# Side chains at a nanobody interface with a YciI family protein

The target is a YciI family protein from Chitinophaga, or possibly one domain of it.

Target sequence: MVLLRKGPIRNQDTALAAKIQQAHMDNINKMATAGKLLVAGPFENDEELRGILIMDCKDSLEVVSLVNKDAAVIAGRLVFEVKPWWTVKNCIFK

Starting nanobody, numbered sequentially along the chain: QVQLVESGGGPVEAGGSLRLSCAASGRTDDLFVMAWFRQAPGKEREFLSVLIWEYDIASIADSVKGRFTMSRDPAKITVYLQMNGLKPEDTAVYYCAANTDTEKPYYWSEGAYDDWGQGTQVTVSS

This is the structural model for those sequences.
């Protein structure tokens, strides 16, 4: 599991923030298409914890490498924390 | 490896402007971020800006927002730092950095970057 939190650089104007958001979604879609991202969900509130990712990767280093390519992470709008967790095999989200 | 060469530093009066350049060469196919840092005497390196190469998106530190702007020329594989309204406290060595390793956290940290230029001195007189 990846916890997405507010990052320390949030000074972007509306136009730049929108470009960053689109690039963020592009990275999400790339990870999903590659079978590395199973679930992504933002929280509705404007809180420190912005969202979660459920990833299926080889190890935590692969998770870090994929999430670090996120424009929102690079630009400092988001930081993330990797939490390894266990679930039942073949768990399905409807 | 990416080789980085900064230029455009020098003396400038307070309120003046400078444009720094950083030309990248070598293995630039893997280039995805470039950054500007500075180091004033007796201080740690300070993050100024990061540019995301794929998207041409630049993010800038609060301390210099409104005065400094980062940009690129993709044909020359070069990034720029436009510095306006310079103050004596902007006196520092300015460094360009590039990242080829996506396993390091915090692109606003010097530890995220393996490839560095030699630096260019900016001296702002009062």
């Amino acid at each position: 599991m990846v916890l997405l939190r507010k990052g320390p650089i949030r000074n972007q104007d509306t136009a730049l923030a929108a470009k960053i958001q689109q690039a963020h979604m592009d990275n999400i879609n790339k990870m999903a298409t590659a079978g590395k991202l199973l679930v992504a969900g933002p929280f509705e509130n404007d809180e420190e914890l912005r969202g979660i990712l459920i990833m299926d990767c080889k190890d935590s280093l692969e998770v870090v490498s994929l999430v670090n390519k996120d424009a929102a992470v690079i630009a400092g709008r988001l930081v993330f924390e990797v939490k390894p967790w266990w679930t039942v095999k073949n768990c399905i989200f409807k | 490896q990416v080789q980085l060469v900064e230029s455009g530093g020098g003396p400038v009066e307070a309120g003046g402007s400078l444009r720094l350049s950083c030309a990248a060469s070598g293995r630039t196919d893997d280039l995805f971020v470039m950054a500007w840092f500075r180091q004033a005497p007796g201080k740690e390196r300070e993050f100024l800006s990061v540019l995301i190469w794929e998207y041409d998106i630049a993010s800038i530190a609060d301390s210099v927002k409104g005065r400094f702007t980062m940009s690129r020329d993709p044909a020359k594989i070069t990034v720029y730092l436009q510095m306006n309204g310079l103050k004596p406290e902007d006196t520092a060595v300015y460094y360009c950095a590039a990242n080829t390793d996506t396993e390091k956290p915090y692109y606003w940290s010097e530890g995220a970057y393996d490839d560095w230029g030699q630096g260019t001195q900016v001296t702002v007189s009062s």

Every structure here is predicted, and the binding outcomes are computed from those structures rather than measured.

## CDR2 and CDR3 along the target's helices

Swap in D56N and K104M, and the nanobody is predicted to bind much like the starting design, which we keep. Binder Asp56 and Lys104 make backbone hydrogen bonds to target Lys19 and Asn68, respectively. Their replacements only graze those residues, suggesting that neither bond is essential.

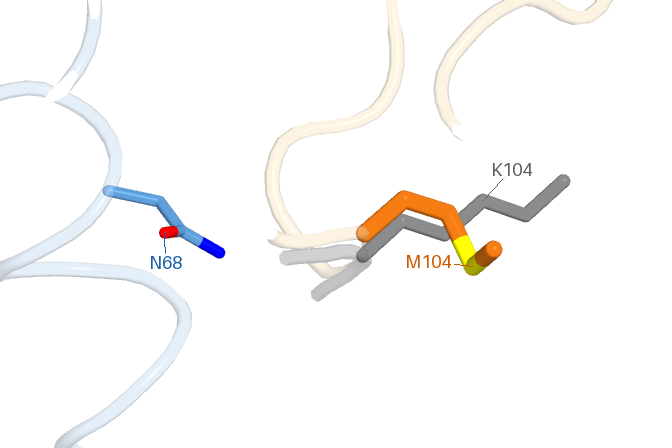
K104M beside target Asn68, with the old side chain gray, the new one orange and target residues blue. Throughout, dashed lines are the polar contacts of just the one model drawn; some don't hold up in repeat predictions, and the text doesn't count them.

Relative to the starting design, S59W with T102V is predicted to bind worse, and we keep neither swap. Binder Ser59 hydrogen-bonds to target Gln12 and the Ala75 backbone, while binder Thr102 bonds to target Ser65 and Asn68. The swaps remove both hydroxyls and add a bulky ring, but no reliable pose emerges to show which matters.

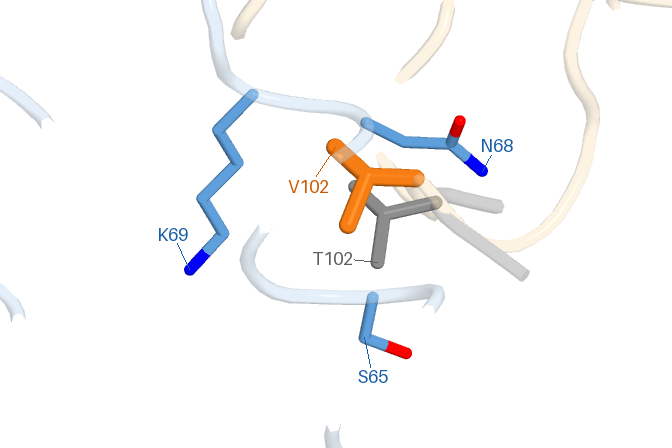
T102V with target Ser65, Asn68 and Lys69.

Given I52N and P105Q, we expect improved binding, and this becomes the best design so far. In CDR2, Asn52 keeps isoleucine's contact with target Ile74 but gives up Ala71. In CDR3, Pro105 only brushes target Asn68, whereas Gln105 lies against target Phe80 and hydrogen-bonds to its backbone. Reaching that strand may help, though the swaps cannot be credited separately.

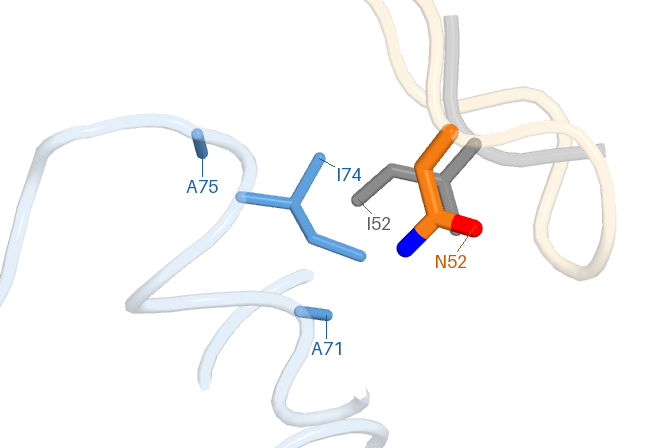
I52N with target Ala71, Ile74 and Ala75.

## Binder position 59 and the flanking loops

Swap in S59L and E103Y, and predicted binding weakens, so both are dropped. Leu59 trades serine's hydrogen bonds for packing on target Ile9 and Ala75, and Tyr103 settles against target Leu61 and Ser65. Meanwhile, binder Phe47 loses target Ile9 and binder Gln105 loses its hydrogen bond. The larger side chains may disturb their neighbors.

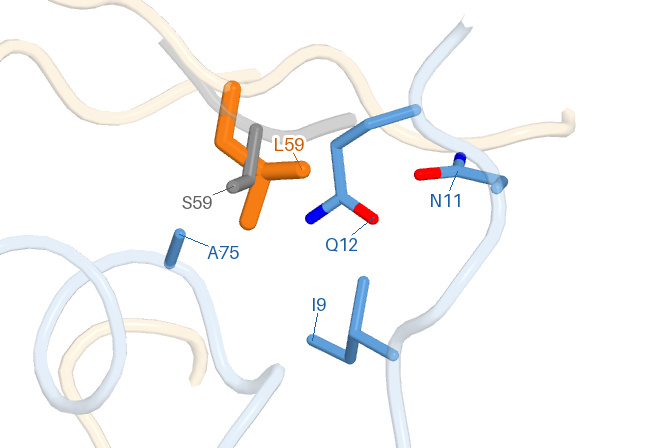
S59L with target Ile9, Asn11, Gln12 and Ala75.

Relative to the best design so far, S59Q with K104R is predicted to bind about the same, and neither is kept. Gln59 hydrogen-bonds to target Asn11 and Gln12 and reaches Ile9, while Arg104 preserves the backbone bond to target Asn68. Lost packing by binder Phe47 and Lys65 may offset the gains.

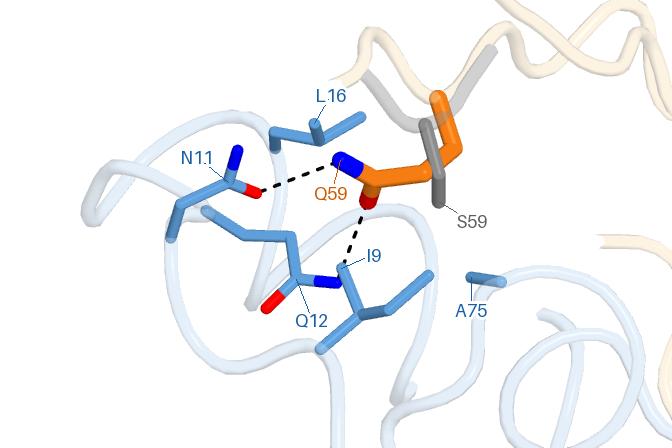
S59Q with target Ile9, Asn11, Gln12, Leu16 and Ala75.

Given I57L and T102I, expected binding is essentially unaltered, so we move on without them. Leu57 adds target Leu16 to the existing contacts with Lys19 and Ile20. Ile102 cannot hydrogen-bond to target Ser65, but retains threonine's packing and its backbone bond to target Asn68. The hydroxyl at 102 therefore looks dispensable here.

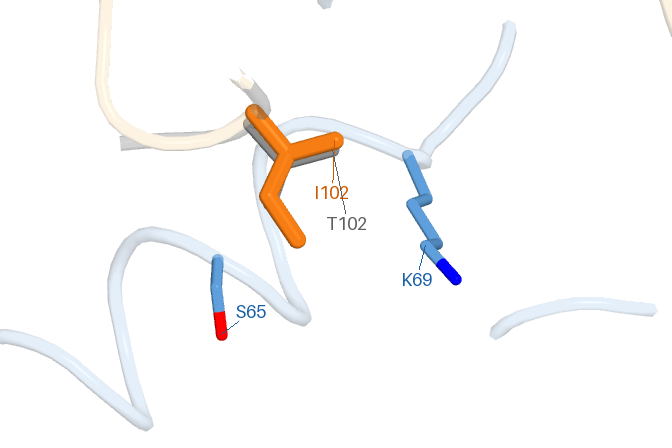
T102I with target Ser65 and Lys69.

## The helical face around target Ala23 and Ile74

Swap in V50P, D56A, A58R and Y107R, and the model predicts a weaker binder, which we discard. The three CDR2 positions have little target contact before or after. Binder Tyr107, however, covers target Ile74 and hydrogen-bonds to Asn68, while Arg107 finds no stable partner. Replacing a ring with a charge beside a hydrophobic residue is a plausible cost, among four swaps.

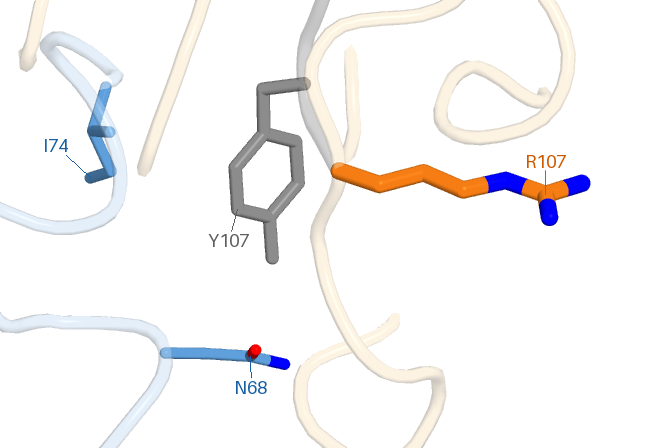
Y107R with target Asn68 and Ile74.

Relative to the best design so far, Y55L with K104L is expected to bind about the same and is not adopted. Binder Tyr55 rests on target Ala23 and hydrogen-bonds to Asp26; Leu55 makes only glancing contacts. The salt bridge from binder Glu54 to target Lys30 also disappears, so this polar edge seems to contribute little. Leu104 keeps the backbone bond to target Asn68.

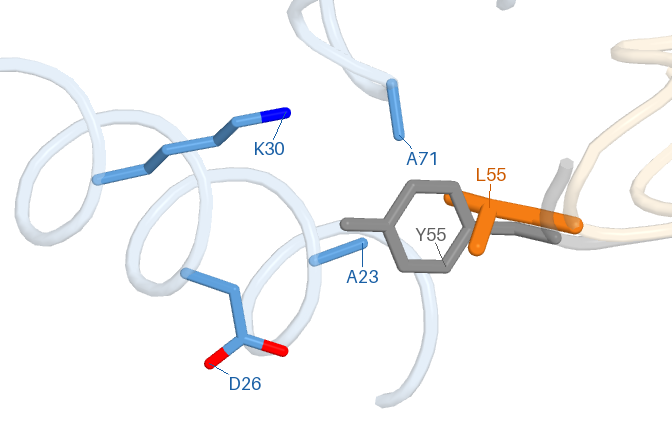
Y55L with target Ala23, Asp26, Lys30 and Ala71.

Given V33M, Y55I, T102N and Y106S, we expect greatly diminished binding and keep none of them. The swaps alter binder Val33 against target Ile74, Tyr55 against target Ala23, Thr102 against target Ser65 and Tyr106 against target Val79. Without a dependable pose, the cause remains open.

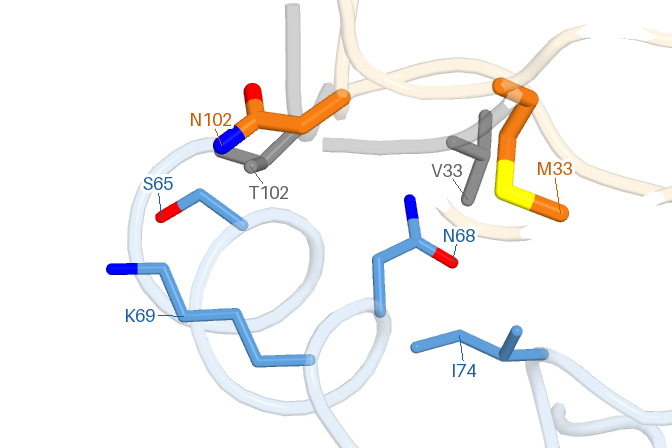
T102N and V33M with target Ser65, Asn68, Lys69 and Ile74.

Swap in N52I, Q105Y, Y107P and E110P, and predicted binding falls, so the set is rejected. Ile52 regains target Ala71, but Tyr105 leaves target Phe80 for Asn68 and Ile74. Pro107 holds target Ile74 while losing Asn68, and position 110 stays out of contact. Two prolines may reshape CDR3, which would fit binder Lys104 losing its backbone bond.

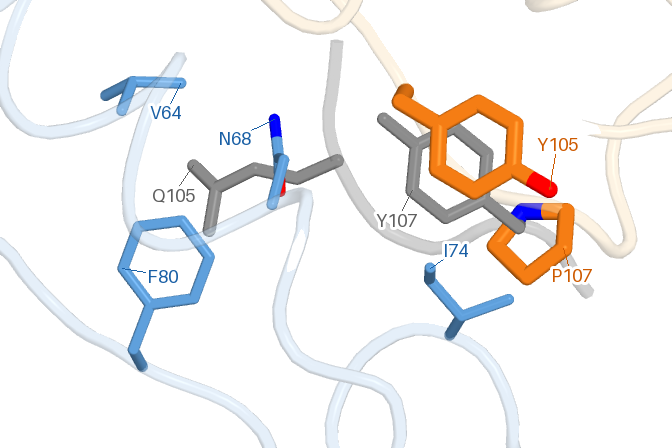
Q105Y and Y107P with target Val64, Asn68, Ile74 and Phe80.

## Packing around target Ile74, Ala75 and Val79

Relative to the best design so far, S59G with Y106L is predicted to bind worse and is set aside. Glycine has no side chain, and all of serine's contacts with target Gln12 and Ala75 vanish. Leu106 only skims target Val79, where tyrosine packs. Either loss could contribute.

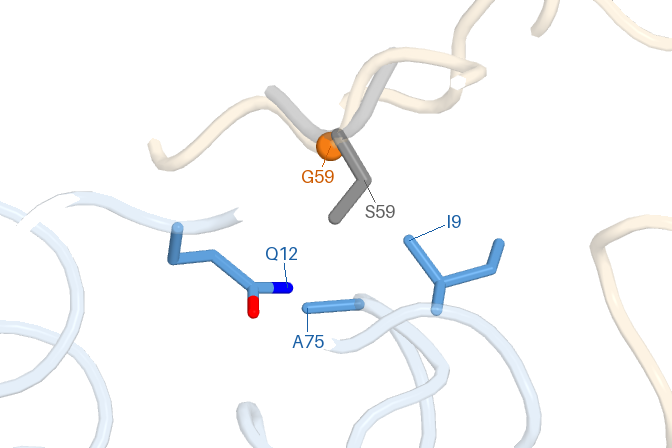
S59G with target Ile9, Gln12 and Ala75.

Given N52G and I57L, expected binding is about unchanged, and neither carries forward. Gly52 nearly lets go of target Ile74, while Leu57 again picks up target Leu16. Unless the two effects cancel, the asparagine at 52 supplies little direct grip.

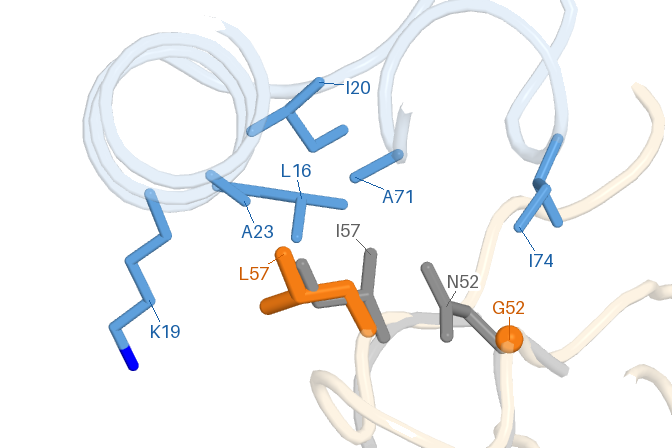
I57L and N52G with target Leu16, Lys19, Ile20, Ala23, Ala71 and Ile74.

Swap in F32G and Y107G, and the nanobody is predicted to bind more weakly, so both rings stay. Binder Phe32 covers target Asn68, Lys69 and Ile74, and Tyr107 shares Asn68 and Ile74. The glycines keep almost none of this, suggesting that burying this patch matters.

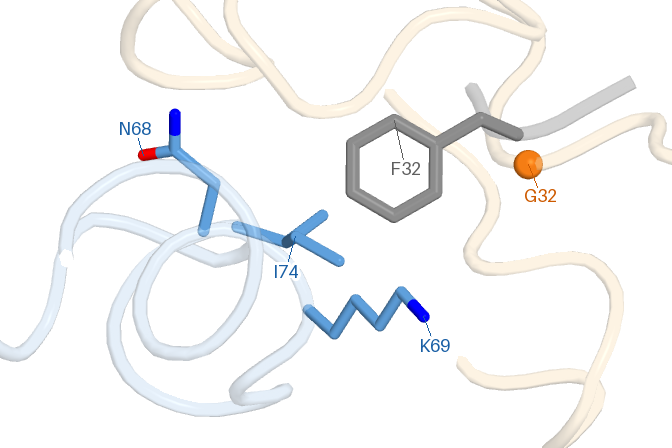
F32G with target Asn68, Lys69 and Ile74.

Relative to the best design so far, F32E with S59M is expected to bind worse and is also dropped. Glu32 forms a salt bridge with target Lys69 but abandons Ile74, and an exposed ion pair often repays little of such lost packing. Met59 reaches target Ile9 and Gln12 without serine's hydrogen bonds, and binder Phe47 again loses Ile9.

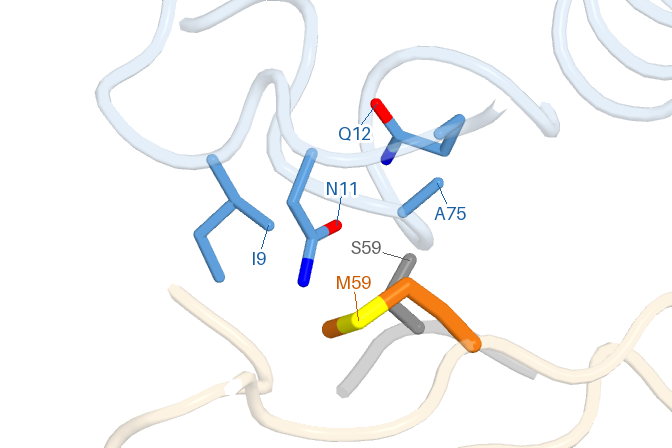
S59M with target Ile9, Asn11, Gln12 and Ala75.

## CDR3 and the target loops at Ile9 and Gly76

Given Y55L, E103T, Y106H and G111S, the model expects improved binding, making this the best design so far. Thr103 packs against hydrophobic target Leu61, which the charged glutamate only grazes. Leu55 and His106 loosen contacts with target Ala23 and Val79, respectively, and Ser111 has no lasting contact. Binder Gln105 also loses its hydrogen bond, so the contacts explain the gain poorly. Y55L brings no gain when paired with K104L, which hints at the CDR3 swaps.

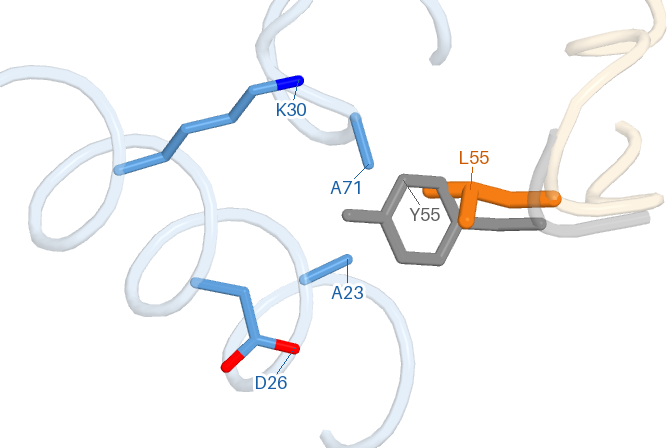
Y55L with target Ala23, Asp26, Lys30 and Ala71.

Swap in S59A and N99T, and predicted binding strengthens, so both join the best design so far. Ala59 sheds serine's hydrogen bonds but still packs on target Ala75, where a methyl group may be enough. Neither Asn99 nor Thr99 holds a target contact, so any effect there is presumably indirect. The contacts do not reveal which swap helps.

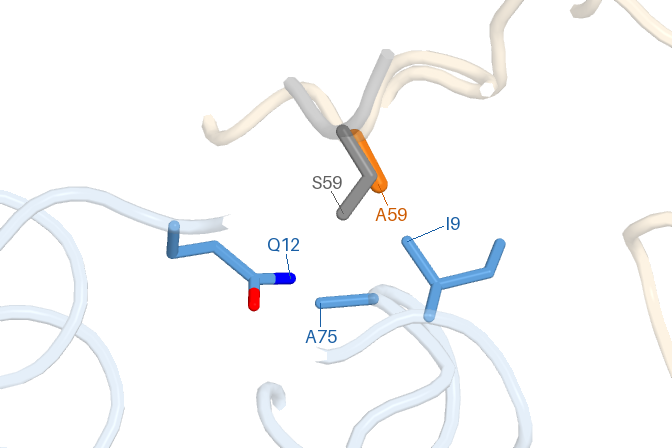
S59A with target Ile9, Gln12 and Ala75.

Relative to the best design so far, A59Q with W108M is predicted to bind worse and is not retained. Gln59 again bonds to target Asn11 and Gln12. Binder Trp108 spans target Pro8, Ile9, Gly76 and Val79, whereas slender Met108 reaches only Ile9 and Ala75. Since glutamine at 59 is tolerated in an earlier design, the missing ring is the likelier cause.

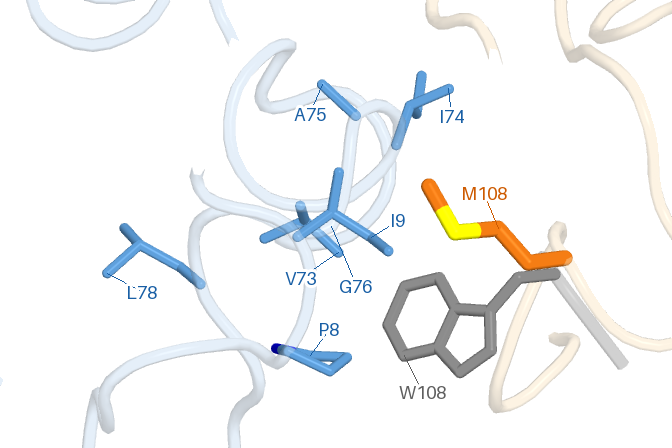
W108M with target Pro8, Ile9, Val73, Ile74, Ala75, Gly76 and Leu78.

Given V50Y, A59G, T102G and W108S, expected binding is sharply diminished, and we discard them. Three swaps strip side chains that contact the target, including the broad Trp108 ring, while Tyr50 adds bulk near target Ile74. No convincing pose remains to separate their effects.

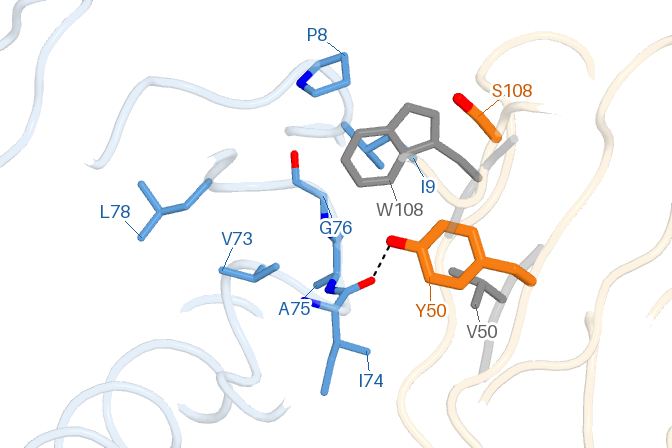
W108S and V50Y with target Pro8, Ile9, Val73, Ile74, Ala75, Gly76 and Leu78.

## What this target wants from a binder

The best design overall carries I52N, Y55L, S59A, N99T, E103T, P105Q, Y106H and G111S. It is predicted to bind far better than the start, with moderate confidence in its modelled interface.

Final nanobody: QVQLVESGGGPVEAGGSLRLSCAASGRTDDLFVMAWFRQAPGKEREFLSVLNWELDIAAIADSVKGRFTMSRDPAKITVYLQMNGLKPEDTAVYYCAATTDTTKQHYWSESAYDDWGQGTQVTVSS

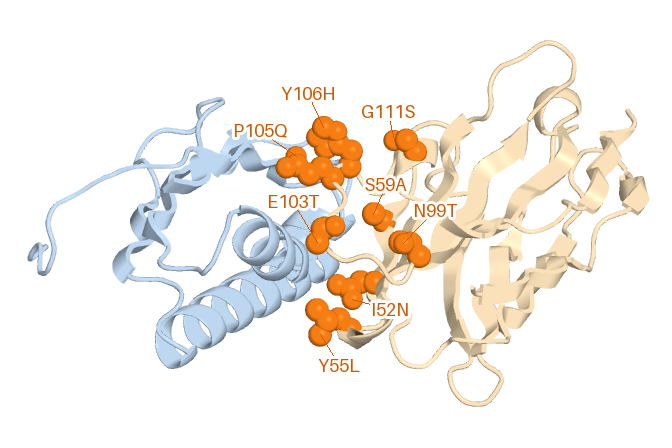
The final complex, with the target pale blue, the binder pale orange and side chains that differ from the start as orange spheres.

The predictions favor aromatic cover for the target's hydrophobic patches: binder Phe32 and Tyr107 over target Ile74 and Asn68, and binder Trp108 across target Pro8, Ile9, Gly76 and Val79. Every design replacing one of these rings is predicted to fare worse, though always alongside other swaps.

At binder position 59 the predictions favor alanine or serine against target Ala75. Glutamine can be tolerated, but glycine and large hydrophobic residues appear only in designs predicted to be weaker. Binder Thr103 on target Leu61 and Gln105 on target Phe80 accompany predicted gains, and binder Ile60, Asp62 and Lys65 supply hydrogen bonds to target Asn11.

There is more latitude at binder position 104, which bonds through its backbone, and at 57, where isoleucine or leucine suits target Lys19 and Ile20. Above all, the predictions argue against trading aromatic packing for charge, crowding position 59, or adding hydrogen bonds at the expense of the rings.